# Designing a minibinder against a gammaproteobacterial morphogenetic protein

The target is a morphogenetic protein from Gammaproteobacteria, and the chain used here may be a single domain of it.

Target sequence: MIFNGEMVRAILDGRKTQTRRIIKPQPFDRSQYRRDHQIEIISGRAENGDEIDGLYAYTKSTGGTWDAKCPFGQPGDRLWVRETSGLQVRRDALGGTGEFRVYRASNPDAIRYKTASGETAPIKWVPSIHMPRYASRITLEITDVRVERLKHIPRDGIIAEGYPAERAIDGGDYDQFLWYRDLWESIYGVGSWQANPWIWVIEFKQIK

Its binding site is mostly helical, with smaller parts supplied by a strand and by loops, and it mixes charged side chains with aromatic and aliphatic ones. The binder is a 72-residue miniprotein that meets this surface through its first and third helices.

Starting binder sequence: MKKYTYDEVEEILKEVNDEEAKKLLKEVVEYYKSKGKSKSDILWFYYLVADSPYGKKNKEAVEYFKKLIEEN

Co-folded model of the target and the binder:
Amino acid sequence: MIFNGEMVRAILDGRKTQTRRIIKPQPFDRSQYRRDHQIEIISGRAENGDEIDGLYAYTKSTGGTWDAKCPFGQPGDRLWVRETSGLQVRRDALGGTGEFRVYRASNPDAIRYKTASGETAPIKWVPSIHMPRYASRITLEITDVRVERLKHIPRDGIIAEGYPAERAIDGGDYDQFLWYRDLWESIYGVGSWQANPWIWVIEFKQIK
Amino acid sequence: MKKYTYDEVEEILKEVNDEEAKKLLKEVVEYYKSKGKSKSDILWFYYLVADSPYGKKNKEAVEYFKKLIEEN
Repeated sequence: MIFNGEMVRAILDGRKTQTRRIIKPQPFDRSQYRRDHQIEIISGRAENGDEIDGLYAYTKSTGGTWDAKCPFGQPGDRLWVRETSGLQVRRDALGGTGEFRVYRASNPDAIRYKTASGETAPIKWVPSIHMPRYASRITLEITDVRVERLKHIPRDGIIAEGYPAERAIDGGDYDQFLWYRDLWESIYGVGSWQANPWIWVIEFKQIK
Repeated sequence: MKKYTYDEVEEILKEVNDEEAKKLLKEVVEYYKSKGKSKSDILWFYYLVADSPYGKKNKEAVEYFKKLIEEN
């Protein structure tokens, strides 16, 4: 699961315990969907009796049936976090050199090495999408999975998304609203908040 | 009793005139008060409405809604 540096810091600080991710595909977007939609979570066995692997959002309406598999898993499953990382060169006591992993969320000002003349070489930061499993330092356990409309996010849900502690000093409920709306649109683009899509709500705890 | 989730209110607001909209928004305030919600919690609903396409086009109704919440 990929998180940006702010979200990684929020996880490490214990502030972020939920993430919201758009469901793909979205259910049929007909004008009557809200009266016909009762989206429920199913697992273990499909309506026709077939055994299913994983957790699904499901609805049956006058417009037909729709389902989507949760790509993140189900309660009890573990997720490894992908984040921006890089390698720093350090000298050991025997005059050898080695590479040590640093993470941008924790060490944004890290350098690769410094020359004897005082010049610095910057970290070549590896994007989170390219992080190998062995490099991941954070493991999450899923504690709950829900399906909700985006705009149904409650105030405590915004806190659990990782609302910054520094904004909380002077911020109020309106600042929390603006922060999350702007965050969502920074990820999914302009207009994505007003689209008010169906989303996965993933609750988790850090286990490593 | 009618449910007054944001999604249901947004759909109704697309189809009503200003007087019907104000009546609906008053019913929303009364509904949440009847459920024991604080002024702060009802203002959360106001933020959603004010930021919506409806709210951006209908400033008078939005201001009425805000005043209704703050005065009660």

All structures and outcomes described here are computed predictions, not measurements. Each design is made from the best design so far, initially the starting binder, and is compared with it.

## Tyr6Trp

Tyr6, in the binder's first helix, packs against the target's Lys151 and hydrogen-bonds to it. With Tyr6Trp, predicted binding goes down, and the replacement is dropped. The complex can no longer be modeled with confidence. Tryptophan is aromatic too, but its greater bulk and lack of a hydroxyl may suit the space beside Lys151 less well.

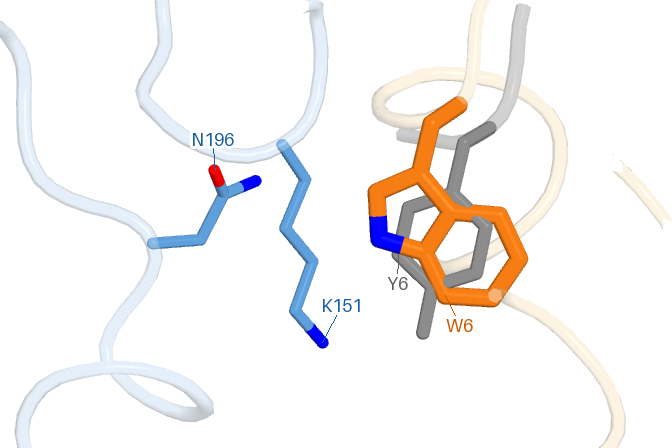
Tyr6Trp beside Lys151 and Asn196, with the old side chain in gray, the new one in orange and target residues in blue. The close-ups each come from a single predicted structure, whose polar contacts are dashed; only those that persist from model to model count as bonds in the text.

## Lys37Val

Lys37 lies in a binder loop and has no lasting contact with the target. The Lys37Val variant performs on par with the best design so far in the prediction and is not kept. Valine also stays clear of the target, which probably explains why losing the charge matters so little.

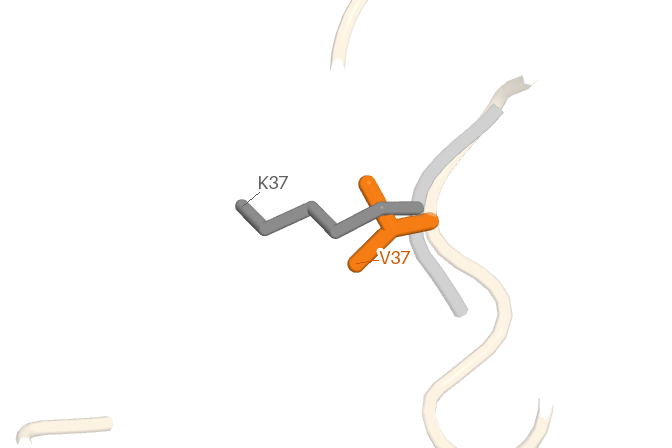
Lys37Val, with no target residue near enough to be drawn.

## Tyr6Glu + Asp51Gln

This design changes Tyr6, the partner of the target's Lys151, along with Asp51 in the binder's third helix. Asp51 packs against the target's Phe177 and Arg181, forms a salt bridge with Arg181, and hydrogen-bonds to Gln194 through both side chain and backbone.

The computed effect on binding is a large reduction, so the pair is discarded. No reliable pose emerges. Glutamate has no ring to lay against Lys151, and neutral glutamine cannot form a salt bridge, so either change could be responsible.

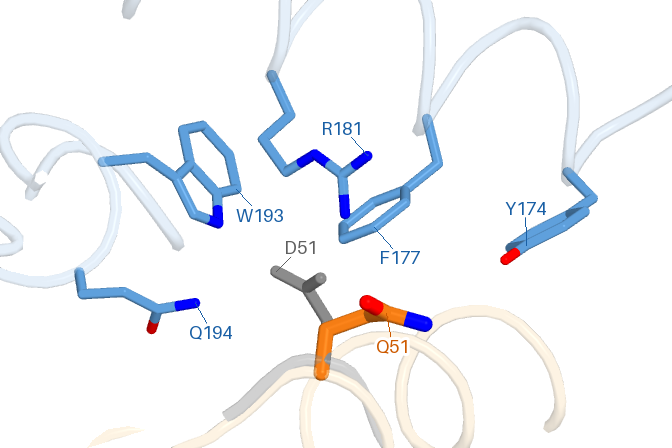
Asp51Gln laid onto the earlier design's pose, near the target's Phe177, Arg181, Trp193 and Gln194.

## Glu11Gln

Glu11, in the binder's first helix, makes no steady contact with the target. The Glu11Gln variant is expected to bind about as well as the best design so far and is not carried forward. The glutamine packs against the target's Tyr33, and the binder's Asp51 gains a hydrogen bond to Trp193. Added contacts evidently need not improve a design.

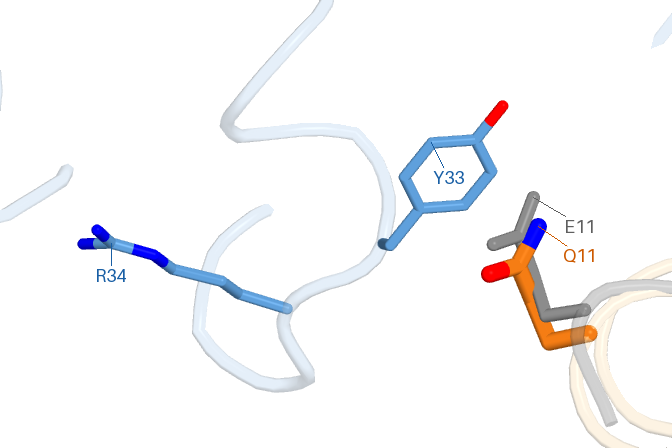
Glu11Gln near the target's Tyr33 and Arg34.

## Tyr6Asp + Asp51Tyr

Here the binder's tyrosine beside Lys151 and its aspartate beside Arg181 trade places. The model suggests that this greatly loosens binding, and the exchange is rejected. The binder's placement becomes uncertain. Although its composition is unchanged, an aromatic ring and a salt-bridging charge have each left their partners, and their separate costs cannot be told apart.

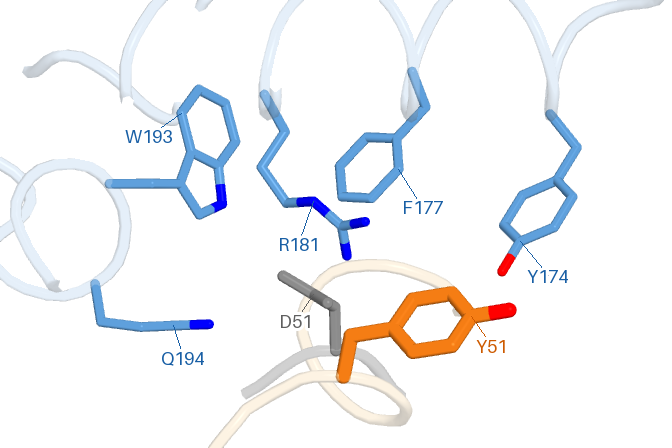
Asp51Tyr laid onto the earlier design's pose, near the target's Tyr174, Phe177, Arg181 and Gln194.

## Asp7Leu + Ser52Thr

Asp7, in the binder's first helix, lies against the target's Arg149 and His152 and hydrogen-bonds to His152 and Asn196. Ser52, in a binder loop, only grazes Gln194.

With both replaced, predicted binding falls sharply, and neither change is kept. The model finds no dependable arrangement. Leucine cannot make aspartate's hydrogen bonds and is a poor chemical match for this polar patch, making it the likelier cause, although the threonine is not tested alone.

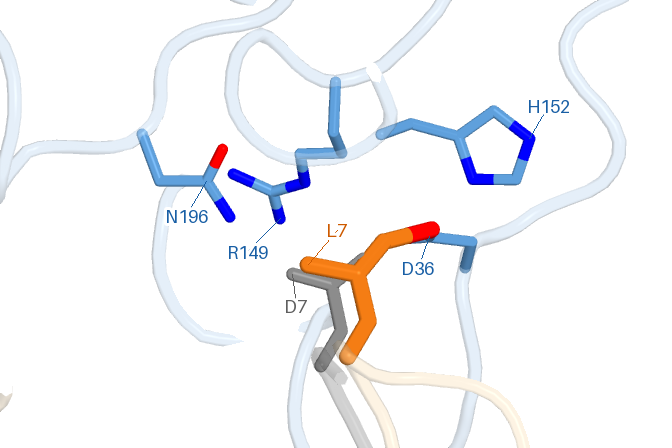
Asp7Leu among the target's Arg149, His152 and Asn196.

## Tyr32Lys + Leu43Met

Tyr32 sits in the binder's second helix and Leu43 in its third, and neither is in regular contact with the target. The double variant performs better in the prediction and becomes the best design so far. Neither new side chain engages the target, so the contacts do not explain the gain. An effect on the binder's own packing is possible, from either replacement or both.

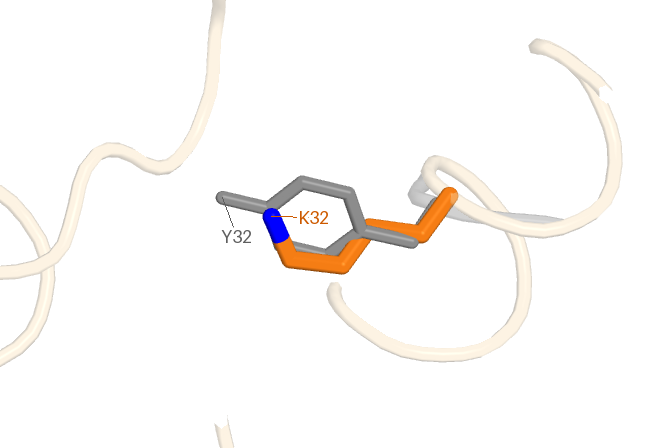
Tyr32Lys, with no target residue within drawing distance.

## Ser38Tyr

Ser38 occupies a binder loop shortly before the third helix and has no persistent target contact. The predicted effect of Ser38Tyr is a large reduction in binding, so serine stays. The variant has no trustworthy pose, and no lost serine contact accounts for this. A bulky ring may disturb the loop or crowd the nearby target surface.

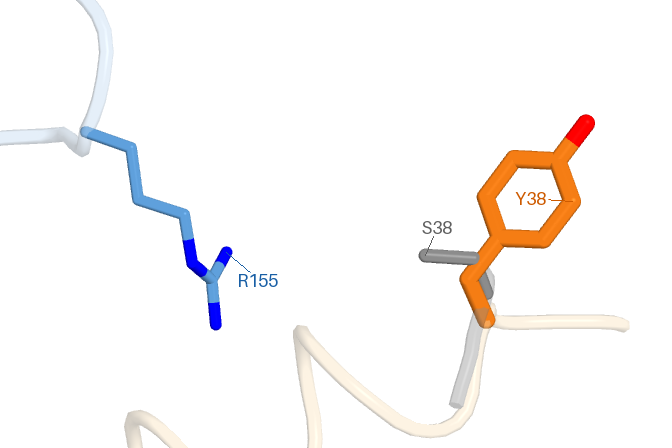
Ser38Tyr near the target's Arg155.

## Glu8Ile

Glu8, in the binder's first helix, packs against the target's Arg35. The Glu8Ile variant is predicted to bind far less avidly than the best design so far and is set aside. Its docking is too uncertain to read new contacts from. A branched, hydrophobic side chain may be unsuitable at this position near an arginine.

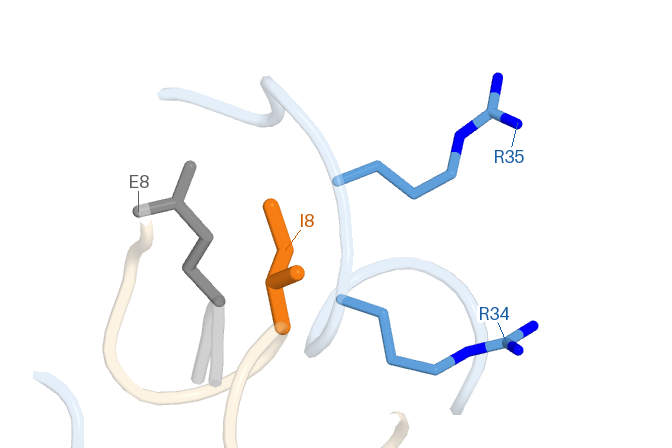
Glu8Ile near the target's Arg34 and Arg35.

## Glu8Asp + Glu11Arg

This design shortens the binder's Glu8, which rests on the target's Arg35, and reverses the charge of Glu11, which has no steady partner. The modeled complex suggests tighter binding, and the variant becomes the best design so far.

Asp8 has no lasting target contact and Arg11 merely brushes Arg35, so the contacts leave the gain unexplained, and neither replacement can take sole credit. Packing on Arg35 appears dispensable, which suggests that isoleucine's problem at position 8 is its own shape or lack of charge.

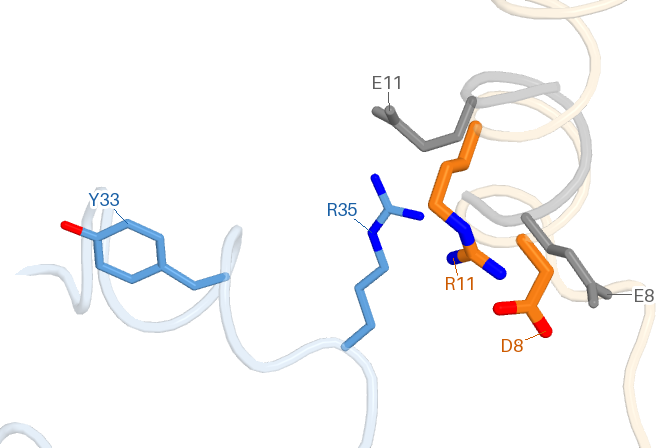
Glu8Asp and Glu11Arg near the target's Tyr33 and Arg35.

## Glu15Asp + Leu48Trp

Glu15, in the binder's first helix, makes no consistent target contact, whereas Leu48, in the third, packs against the target's Lys151 and Phe177. With this pair, computed binding drops steeply, and both changes are dropped. No confident complex is obtained. Tryptophan may be too large for the space that leucine fills, though a contribution from Glu15Asp cannot be excluded.

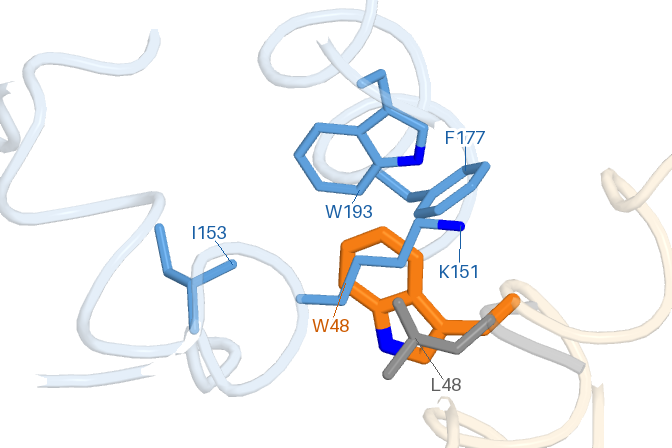
Leu48Trp among the target's Lys151, Ile153, Phe177 and Trp193.

## Ser40Leu

In the best design so far, Ser40 of the binder's third helix lightly touches the target's Arg155 and Asp173. The Ser40Leu variant performs far worse in the prediction and is not retained. Leucine touches the same residues just as lightly, so the contacts alone give no reason. A larger, nonpolar group may be unwelcome beside these charged side chains.

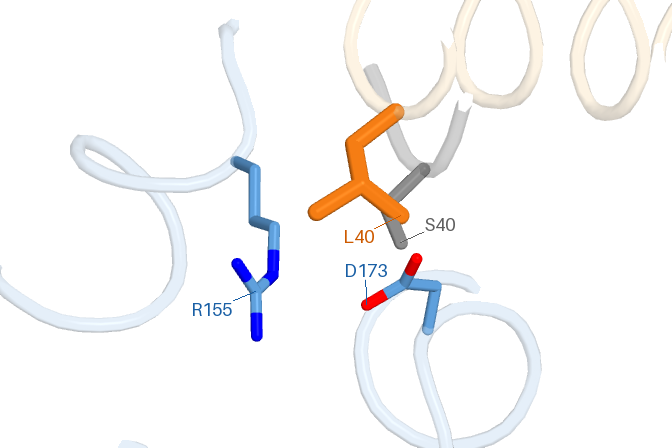
Ser40Leu beside the target's Arg155 and Asp173.

## Leu48Val + Asp51Pro

The binder's Leu48 packs against the target's Lys151 and Phe177. Asp51 contacts Phe177, salt-bridges to Arg181, and by now hydrogen-bonds to Trp193 as well as Gln194.

The predicted effect of replacing both is a large reduction in binding, and the design is discarded. Its pose is unresolved. Valine has less reach than leucine, while proline removes the charge and can distort a helix, so either or both may be to blame.

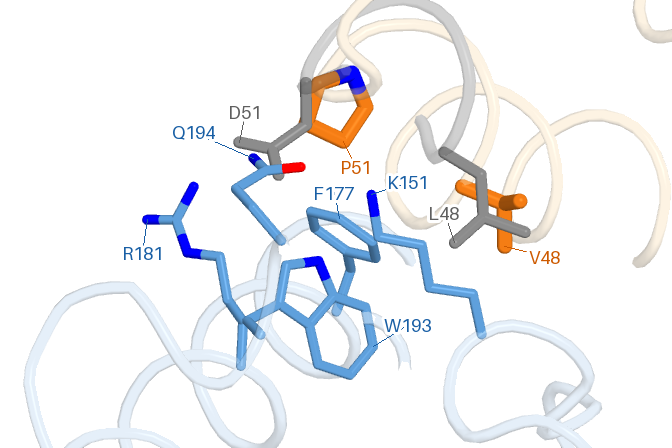
Leu48Val and Asp51Pro laid onto the earlier design's pose, near the target's Lys151, Phe177, Arg181 and Gln194.

## Trp44Phe

Trp44, in the binder's third helix, packs against the target's Pro154, Arg155, Ile158, Gln176 and Phe177 and hydrogen-bonds to the backbone of Ile153. The Trp44Phe variant is expected to bind more avidly and becomes the best design so far.

Phenylalanine gives up the hydrogen bond and the Gln176 contact but keeps the other packing. Elsewhere, the binder's Ser40 now packs against Arg155 and Leu48 against Trp193, while Tyr6 loses its hydrogen bond to Lys151. The smaller ring may let the helix settle more snugly, outweighing the lost bonds.

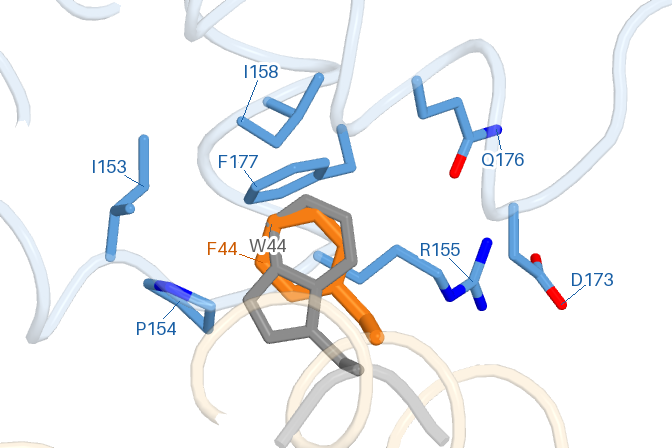
Trp44Phe among the target's Ile153, Pro154, Arg155, Ile158, Gln176 and Phe177.

## Tyr47Leu + Val62Leu

Tyr47, in the binder's third helix, lies against the target's Asp173, Tyr174 and Phe177, while Val62, in the fifth, has no steady target contact. The model suggests essentially unchanged binding, and the pair is not adopted. Leu47 packs against the same residues as the tyrosine, and Leu62 remains off the interface. Hydrophobic bulk may therefore be enough at position 47.

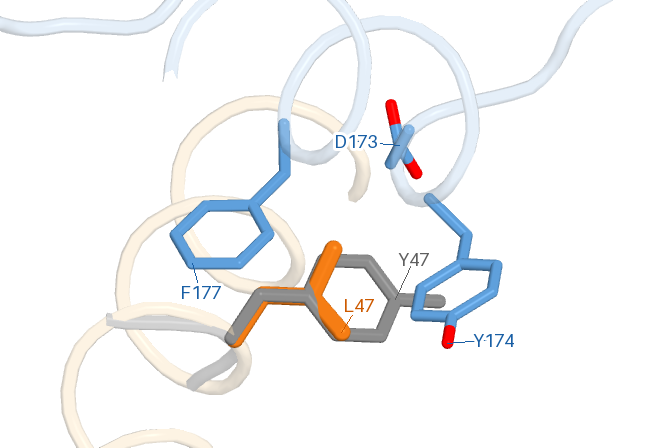
Tyr47Leu against the target's Asp173, Tyr174 and Phe177.

## The final design

The best design overall carries Glu8Asp + Glu11Arg + Tyr32Lys + Leu43Met + Trp44Phe. It is predicted to bind far better than the starting binder, and its interface is modeled with confidence.

Final binder sequence: MKKYTYDDVERILKEVNDEEAKKLLKEVVEYKKSKGKSKSDIMFFYYLVADSPYGKKNKEAVEYFKKLIEEN

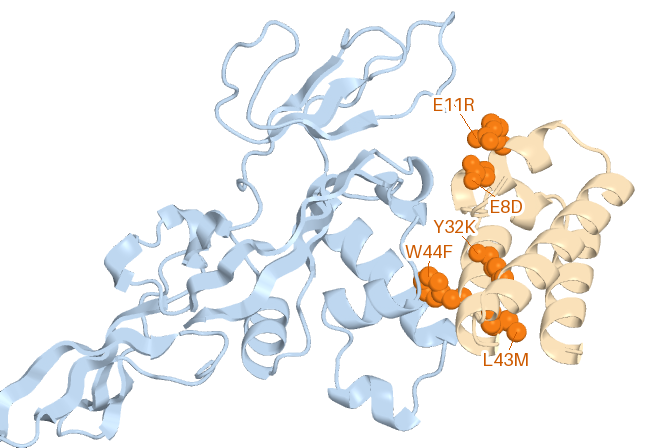
The final complex, with the target in pale blue, the binder in pale orange and side chains that differ from the start as orange spheres.

## What this target wants from a binder

The predictions favor a helix that lays hydrophobic side chains of moderate size around the target's Phe177. On the binder, phenylalanine is preferred to tryptophan at position 44, tyrosine or leucine serves at 47, and leucine at 48 spans the target's Lys151, Phe177 and Trp193.

Around this core, the favored design pairs aspartates with target arginines: Asp7 with Arg149, Asp41 with Arg155, and Asp51 with Arg181. Asp7 also hydrogen-bonds to Asn196, and Asp51 to Trp193 and Gln194. The binder's Tyr6 rests against Lys151 and Thr5 against His152. Positions 7, 48 and 51 are changed only in paired replacements, and 5 and 41 not at all, so their individual importance is less certain.

The predictions argue against tryptophan at binder position 6, isoleucine at 8, tyrosine at 38 and leucine at 40, and against combinations that remove Asp7, Leu48 or Asp51. They also favor looking beyond direct contacts, since residues that scarcely meet the target can shift predicted binding in either direction.